# Reshaping a minibinder for bacterial asparagine–tRNA ligase

Our target is a bacterial asparagine–tRNA ligase: MTAHIRPFTPADLDALIALTLAAFEPVFVSFERIDYTDAIGLLQKSGRKFEFPVEWGLDLQTEQHLCVAEADGKIAGFIAYEFHEDETGEVYFLAVHPEYQNQGIGTELNLFALDRLKEGGAKLAVVATGGDESHAPARRSYEKAGYTGLPLVRYYKYL

We start from this minibinder: SKLEEVESLHEMFKRLAKLLPLILKIIEKDGGEEMEKKKENIRKLLQSVIEMASIPEAKIEIIKANQ

Modelled complex:
């Protein structure tokens, strides 16, 4: 099945929220519960400031960089990408509704974003995912879209 | 491992912290009582997501538990 990919519009909002809830259920369950109230309180007491960025990586064309895949009159998936000042572009959100998985929608969204990044002047496309086994399907998805993987390790030590 | 799980959650929060402001900007000029309620719900969600994306305390607790 071939999807029609187009920019997100306000009419898509309910579908985007529903899909995001399905894709990120553990995150939204935590938000719906008061579980994070203590963490927020600790952050405030630490003196750490967080600011709501007016332009979190946005430019005048960012609104067209959130796109939906429409299939059978339904929103089957979403992709969001951004341009960086160093001539790289990044895909930072990709979700496909469970009912439409394994039908090539994710690949279509990835290829669409790659074309838009190239057309917009990006010389390198970037996407990050986890290196553990739970992220192996995501790694395969990006490799199928033509990305080259660079495995990295992050070390921590409590002081 | 728990540390990898904490990293995955923080990455998810960071991605949502990028997505939600973009949605708010796209729907900024849309009005009406129903749409304004949706905007307010998204702003509350964004506040929580930004705060969770910024919390080193969860990482500290996982690191302590593994030492």
């Amino acid at each position: 099945m071939t999807a029609h990919i187009r920019p997100f519009t306000p009419a898509d909002l309910d579908a985007l929220i529903a899909l995001t809830l399905a894709a990120f259920e553990p995150v939204f369950v935590s938000f719906e519960r008061i579980d994070y109230t203590d963490a927020i309180g600790l952050l405030q007491k630490s003196g750490r400031k967080f600011e709501f960025p007016v332009e979190w990586g946005l430019d005048l064309q960012t609104e067209q960089h959130l796109c939906v895949a429409e299939a059978d009159g339904k929103i089957a998936g979403f992709i969001a990408y951004e341009f960086h000042e160093d001539e790289t572009g990044e895909v930072y959100f990709l979700a496909v509704h469970p009912e439409y998985q394994n039908q090539g929608i994710g690949t279509e969204l990835n290829l669409f974003a790659l074309d838009r990044l190239k057309e917009g002047g990006a010389k390198l496309a970037v996407v990050a995912t986890g290196g553990d086994e739970s992220h192996a399907p995501a790694r395969r998805s990006y490799e199928k879209a033509g990305y080259t993987g660079l495995p990295l390790v992050r070390y921590y030590k409590y002081l | 491992s728990k540390l990898e799980e904490v990293e995955s959650l923080h990455e998810m929060f960071k991605r949502l912290a990028k997505l939600l402001p973009l949605i708010l900007k796209i729907i900024e000029k849309d009005g009406g009582e129903e749409m304004e309620k949706k905007k307010e719900n998204i702003r509350k969600l964004l506040q929580s997501v930004i705060e969770m994306a910024s919390i080193p305390e969860a990482k500290i607790e996982i690191i302590k538990a593994n030492q």

Every structure and binding outcome here is a computed prediction, and nothing has been measured.

## L3M and E57R

Our first step, L3M with E57R, has a neutral influence on predicted binding. In the binder's first helix, methionine rests on target Y156 as leucine did. In its second helix, R57 lands near another positive charge, target R154. The binder shifts and gives up contacts with target L43, R48 and F50, yet at no clear cost. The starting design remains the running best.

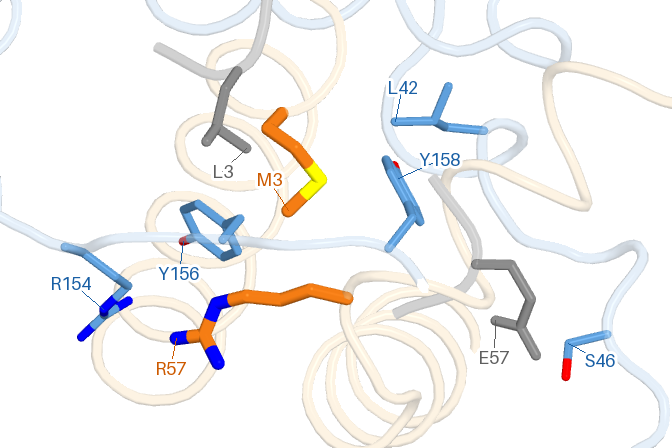
L3M and E57R, with old side chains gray, new ones orange, and target residues including L42, R154 and Y156 blue. Only one of the repeated predictions is pictured each time, with dashes for its possible hydrogen bonds; the text counts only contacts that most of the models share.

## E7R and F13N

Now E7R and F13N on the binder: predicted binding is flat against the running best. Reversing the charge at position 7 removes a salt bridge to target R154 and a hydrogen bond to target Y156. N13 keeps target F31 but loses Y36. Meanwhile, binder E57 pairs with target R154, which may compensate. We keep neither substitution.

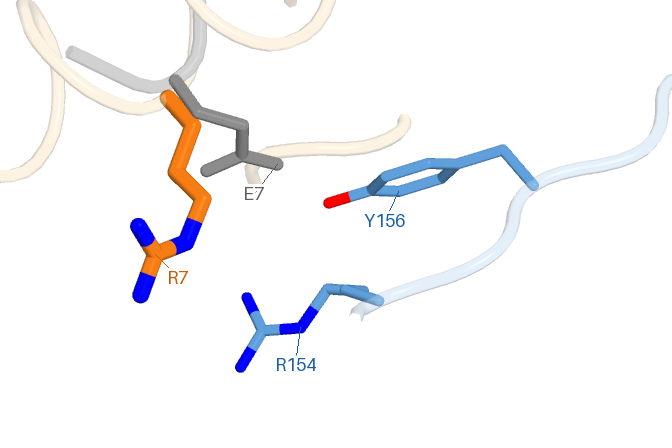
E7R beside target R154 and Y156.

## I27Y and M52F

The I27Y, M52F variant is predicted to bind the target far worse, so we drop it. Binder I27 sits against target P10, and binder M52 against target F31 and Y36. Rigid rings may not fit there, but with no reliable pose for the variant, we cannot say which substitution is responsible.

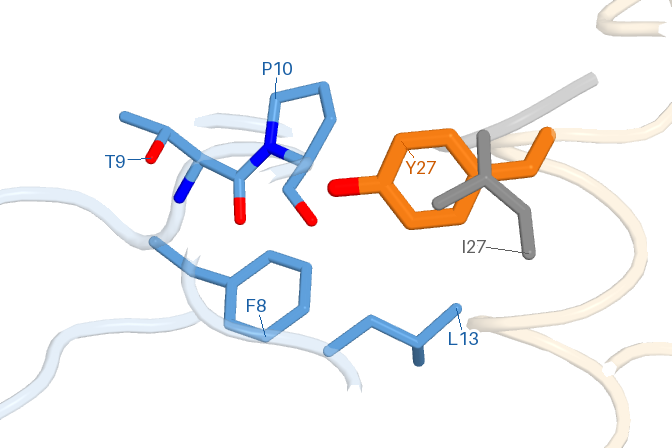
I27Y with target F8, P10 and L13.

## M12Q and I26L

With M12Q and I26L, predicted affinity improves over the running best. Glutamine, though polar at its tip, lies against target F24 and V27 as methionine did. Leucine keeps target F8 and L66 while leaving P10 and E63. Its different branching may suit that hydrophobic patch, but contacts elsewhere both come and go, and neither substitution can take the credit alone. We carry both forward.

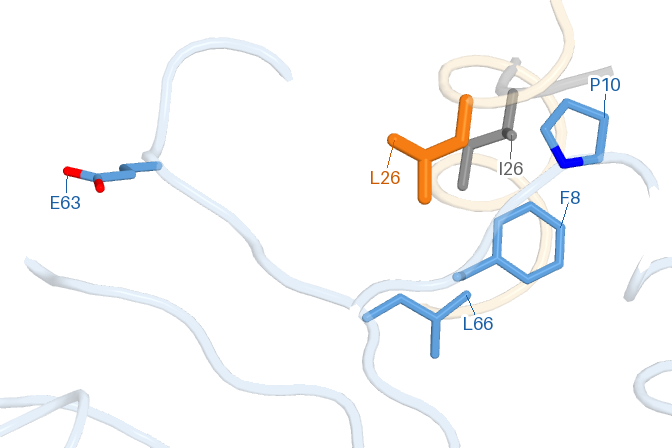
I26L among target F8, P10, E63 and L66.

## L19M and I23Q

If we make L19M and I23Q, the binder is expected to hold the target much less strongly. In the running best, L19 meets target F78 and F93, and I23, a helical turn along, meets target L16. Burying a polar amide there could be costly, although the variant cannot be placed with confidence and methionine may contribute. We discard the pair.

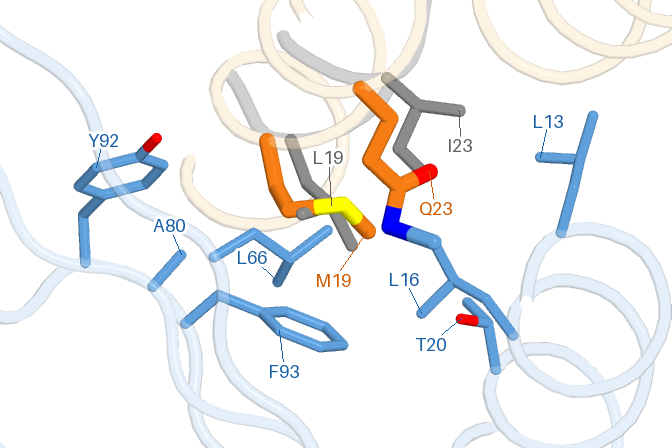
L19M and I23Q near target L16, L66 and F93.

## E5Q and Q12S

E5Q with Q12S makes little difference to predicted binding. Neutralizing binder E5 gives up its salt bridge to target R33 and its contact with I34. The short serine still reaches target F24, but no longer V27. Those lost contacts appear dispensable here, and the running best stands.

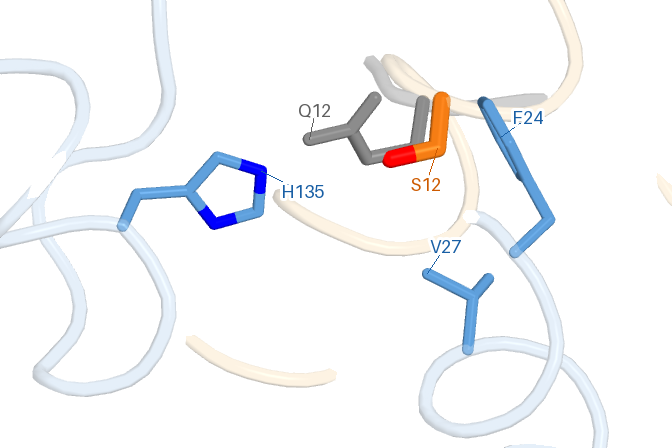
Q12S with target F24, V27 and H135.

## S8N and L26Y

Next, S8N and L26Y: modelled binding is level with the running best. Asparagine settles against target H135, which serine only grazed. Tyrosine keeps target F8 and L66 and adds a hydrogen bond to the L66 backbone. So there seems to be room for a ring at binder position 26, but the pair offers no clear gain and we leave it.

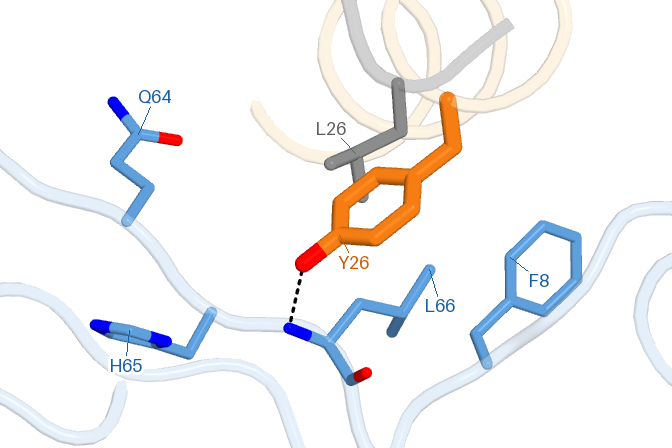
L26Y beside target F8, Q64, H65 and L66.

## E5R and D30E

The E5R, D30E variant is predicted to bind about as well. Arginine forfeits the salt bridge to target R33 and merely brushes S30 and D132. In the binder's loop, E30 touches target P10 as aspartate did. Once again, the charge at binder position 5 seems to matter little. Neither substitution is adopted.

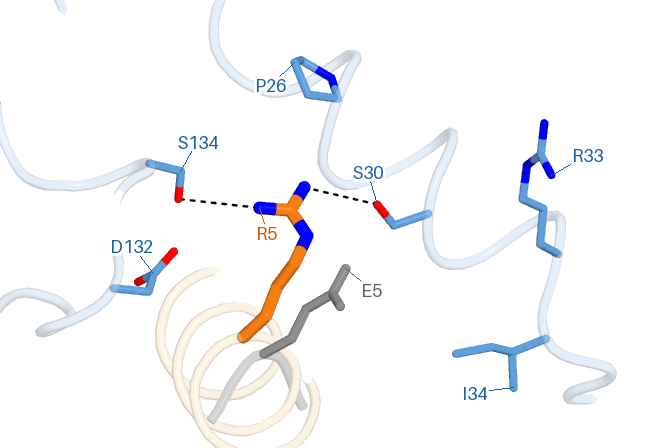
E5R with target S30, R33, I34 and D132.

## L22Y and K38M

With L22Y and K38M, predicted affinity falls below the running best, which we retain. Tyrosine extends the contact from target Q64 to H65 and L66 and hydrogen-bonds to the Q64 backbone. Methionine stays on target L13 but cannot form lysine's salt bridge with D14. Binder R15 also leaves target F93. The missing charge, the bulky ring, or both could outweigh the added contacts.

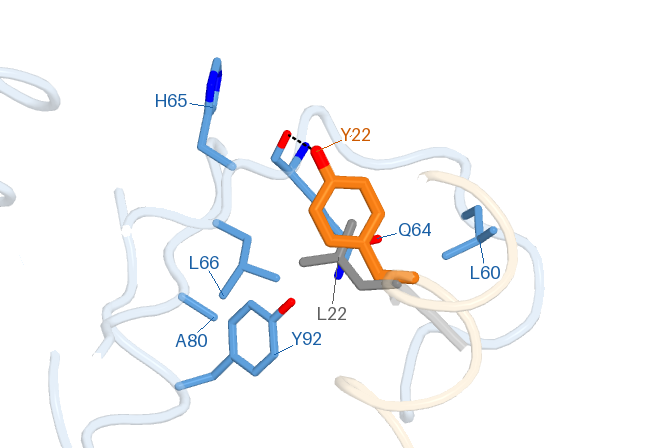
L22Y against target Q64, H65 and L66.

## E7L and Q12M

Make E7L and Q12M, and the binder is expected to bind less strongly. Leucine still touches target Y156, but can neither hydrogen-bond to it nor pair with target R154. Methionine meets target F24 and V27, just like glutamine. The lost polar bonds are a tempting explanation, but the E7R variant tolerated that loss, so undoing M12Q may matter too. We set both aside.

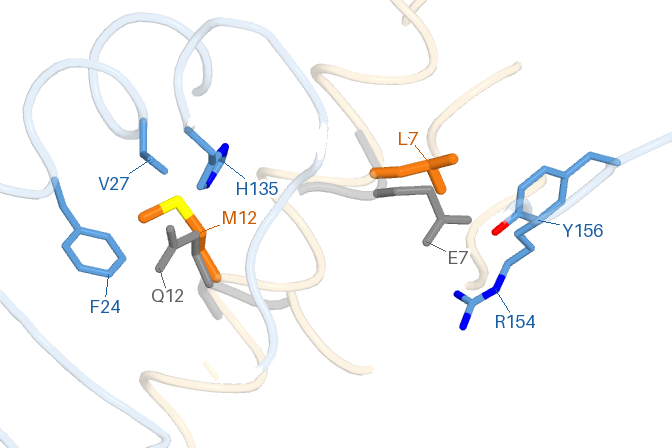
Q12M and E7L with target F24, V27, R154 and Y156.

## K2E and I42T

K2E with I42T strongly favors predicted binding. Binder position 2 goes from no stable contact to just grazing target I34. Isoleucine at 42 lies against target L13 and I17, whereas the smaller threonine hardly reaches L13.

These local contacts do not explain the gain. Elsewhere, binder K38, P56 and E57 pick up packing against target D14, F31 and F50, respectively, so perhaps the second helix seats better. Both substitutions enter the running best.

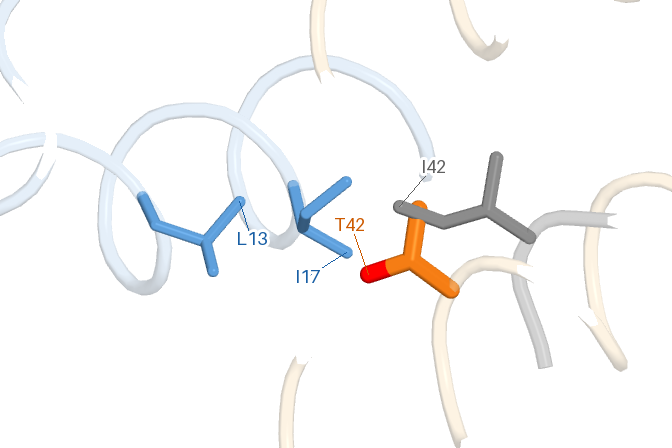
I42T beside target L13 and I17.

## Q12I and N66I

Now Q12I and N66I: predicted binding is sharply down, and no trustworthy pose emerges. Binder Q12 faces target F24 and V27, while binder N66 has no lasting partner. Isoleucine branches close to the backbone and might fit poorly at 12, or it might leave an exposed greasy spot at 66. We keep neither.

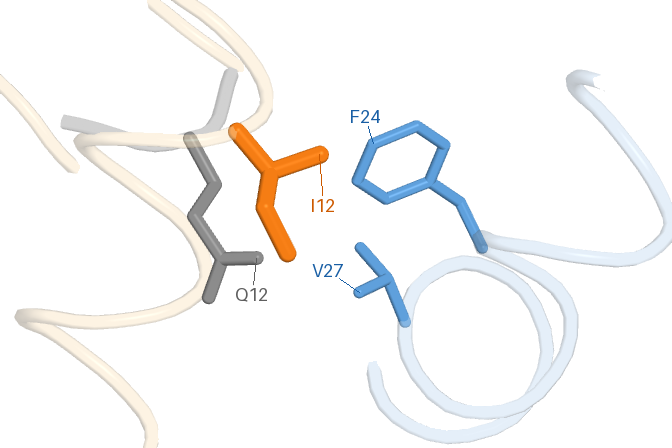
Q12I with target F24 and V27.

## Q12A and I62V

The Q12A, I62V variant is computed to bind about as well as the running best, which stays. Even alanine touches target F24 and V27, so glutamine's amide appears unnecessary. Valine holds target D38 and L42 but lets go of A39, and binder R15 gains a hydrogen bond to the backbone of target Y92.

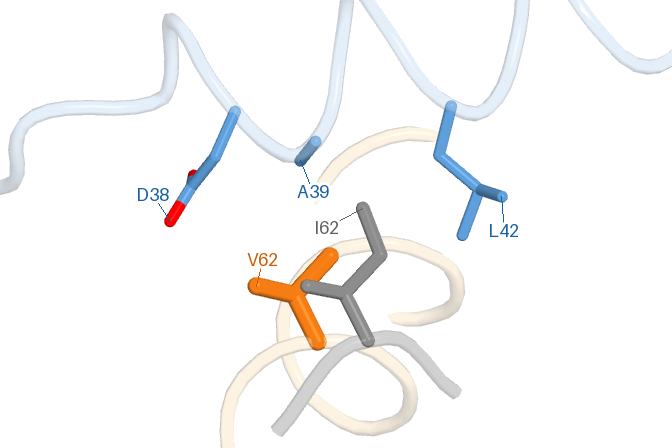
I62V near target D38, A39 and L42.

## E2F and E61W

With E2F and E61W, predicted affinity is greatly diminished. Phenylalanine makes fuller contact with target I34, but tryptophan sacrifices the salt bridge to target R48 and finds no steady replacement. Binder I55 and E57 also lose target Y36 and F50. That salt bridge may help anchor the second helix, though this step removes both glutamates at once. We reject the pair.

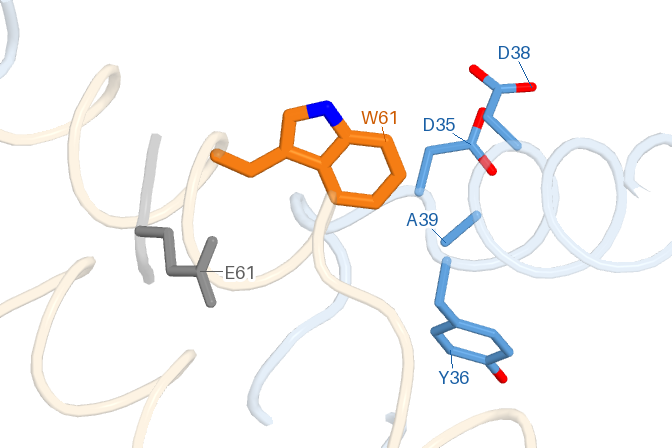
E61W, with the old binder laid onto the new pose, near target D35, Y36, D38 and A39.

## E7D and L22F

Given E7D and L22F, the binder is expected to bind far less strongly. Aspartate preserves the bonds to target R154 and Y156, and phenylalanine adds target H65 to Q64 and L66. However, binder V6, L9 and M52 lose target I34, S30 and F28, respectively. The shorter acid or the larger ring may strain the wider fit; recall that the L22Y variant also lost ground. Neither substitution stays.

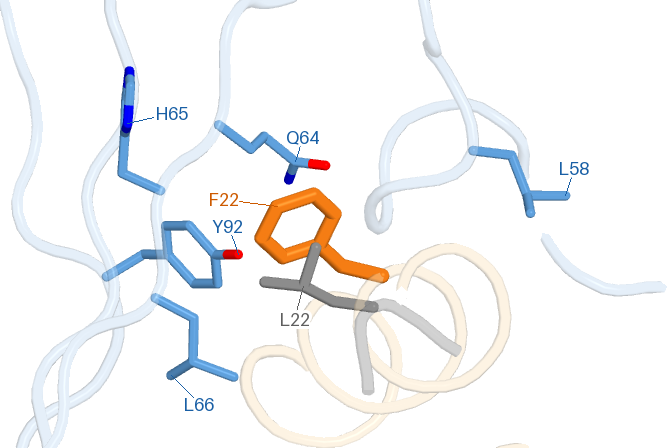
L22F against target Q64, H65 and L66.

## L19F and R43Y

L19F with R43Y strongly disfavors predicted binding, leaving the pose uncertain, and we drop both. Binder R43 has no consistent target contact, whereas L19 nestles against target F78 and F93. Crowding at 19 is thus the likelier cause. Together with the L19M step, this hints that leucine's shape matters, though neither step isolates it.

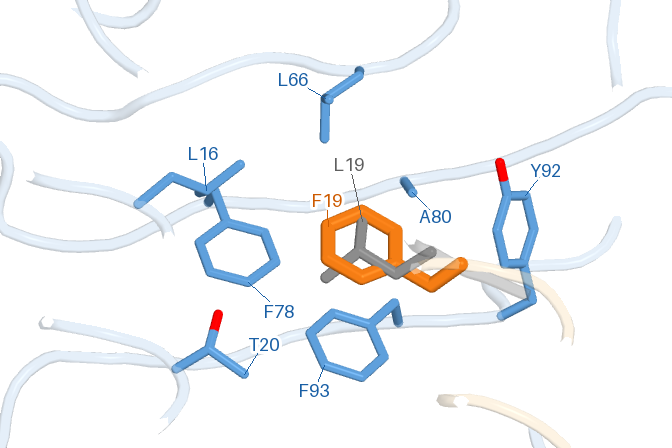
L19F among target L16, F78, Y92 and F93.

## T42I and I50R

Next, T42I and I50R: modelled binding is far below the running best. Restored isoleucine touches target I17, and arginine stays on target F52, placing a charge where a hydrophobic side chain sat. Binder K38 and E57 lose the packing on target D14 and F50 that arrived with K2E and I42T. That fits a role for threonine, but arginine could also be responsible. We discard both.

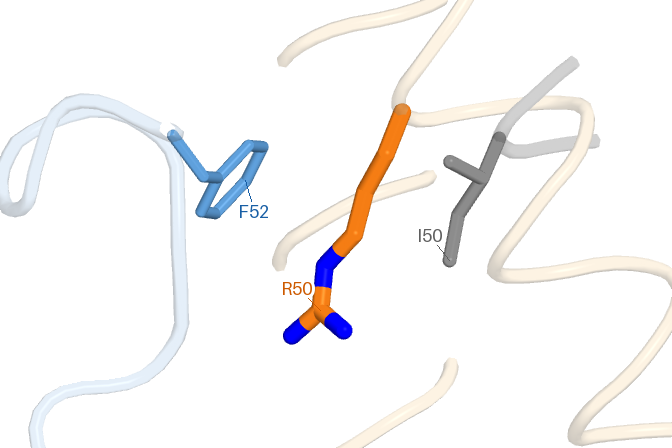
I50R beside target F52.

## L9F and F13L

The L9F, F13L variant is predicted to bind far worse. Binder F13 sits among target F24, V27, F28 and F31, and leucine holds none of them steadily. The new F9 reaches target V27, F28, F31 and Y36, but the binder moves, and its M52 and I55 lose contacts with that same cluster. Moving the ring by a helical turn apparently disturbs both helices, so we leave it at 13.

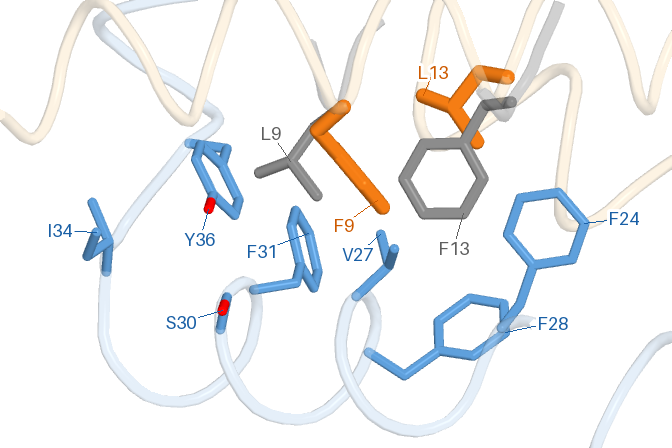
L9F and F13L with target F24, V27, F28, F31 and Y36.

## F13H and L24F

If we make F13H and L24F, the binder is expected to bind much less strongly, with no dependable pose. Binder L24 has no stable target contact, so suspicion falls on the more polar histidine facing target F24, V27, F28 and F31. Still, the F13N variant was tolerated in the starting design, where F13 met target F31 and Y36, so any need for phenylalanine seems to depend on context. We keep neither.

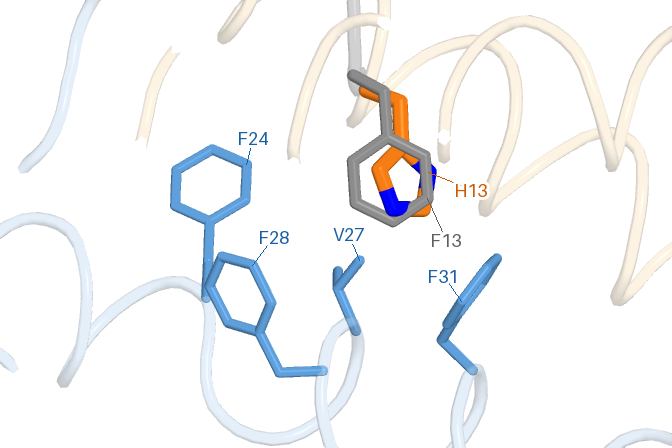
F13H among target F24, V27, F28 and F31.

## What this target wants from a binder

The overall best carries K2E, M12Q, I26L and I42T. Its interface is confidently modelled, and it is predicted to bind far better than the starting design.

Here is its sequence: SELEEVESLHEQFKRLAKLLPLILKLIEKDGGEEMEKKKENTRKLLQSVIEMASIPEAKIEIIKANQ

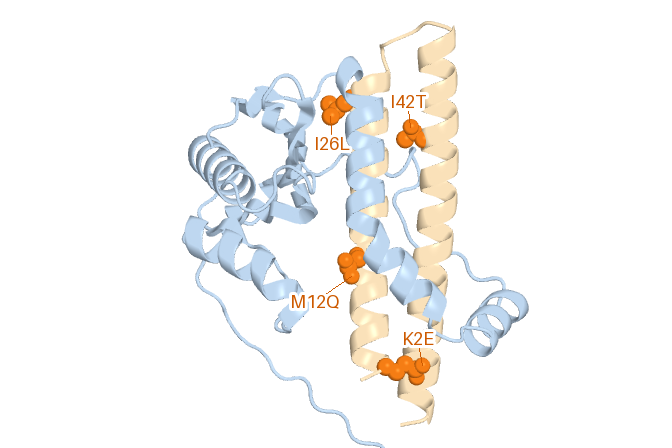
The whole final complex, with the target pale blue, the binder pale orange, and side chains that differ from the start as orange spheres.

The predictions favor a closely fitted hydrophobic face on the binder's first helix. L9 and F13 cover the target patch from F24 to F31, L19 meets target F78 and F93, and L22, I23, L26 and I27 cover the surface around target F8, P10, L16 and L66. On the second helix, they favor hydrophobic I50, M52 and I55 against the target's aromatic rings, with a small threonine at 42 in a design that also carries E2.

The favored design also pairs charges: binder E7, K18, K38, K59 and E61 with target R154, E82, D14, D38 and R48, respectively. Binder position 5 is forgiving, and position 12 accepts glutamine, serine or alanine.

The predictions argue against rings at binder positions 19, 22, 27 and 52, polar or charged replacements at 23 and 50, displacing F13 in the later design, and giving up the charges at 38 and 61. Because every substitution comes with a partner, each of these preferences is an inference. Across the steps, the predictions favor preserving the fit of both helices over adding contacts with a bigger side chain.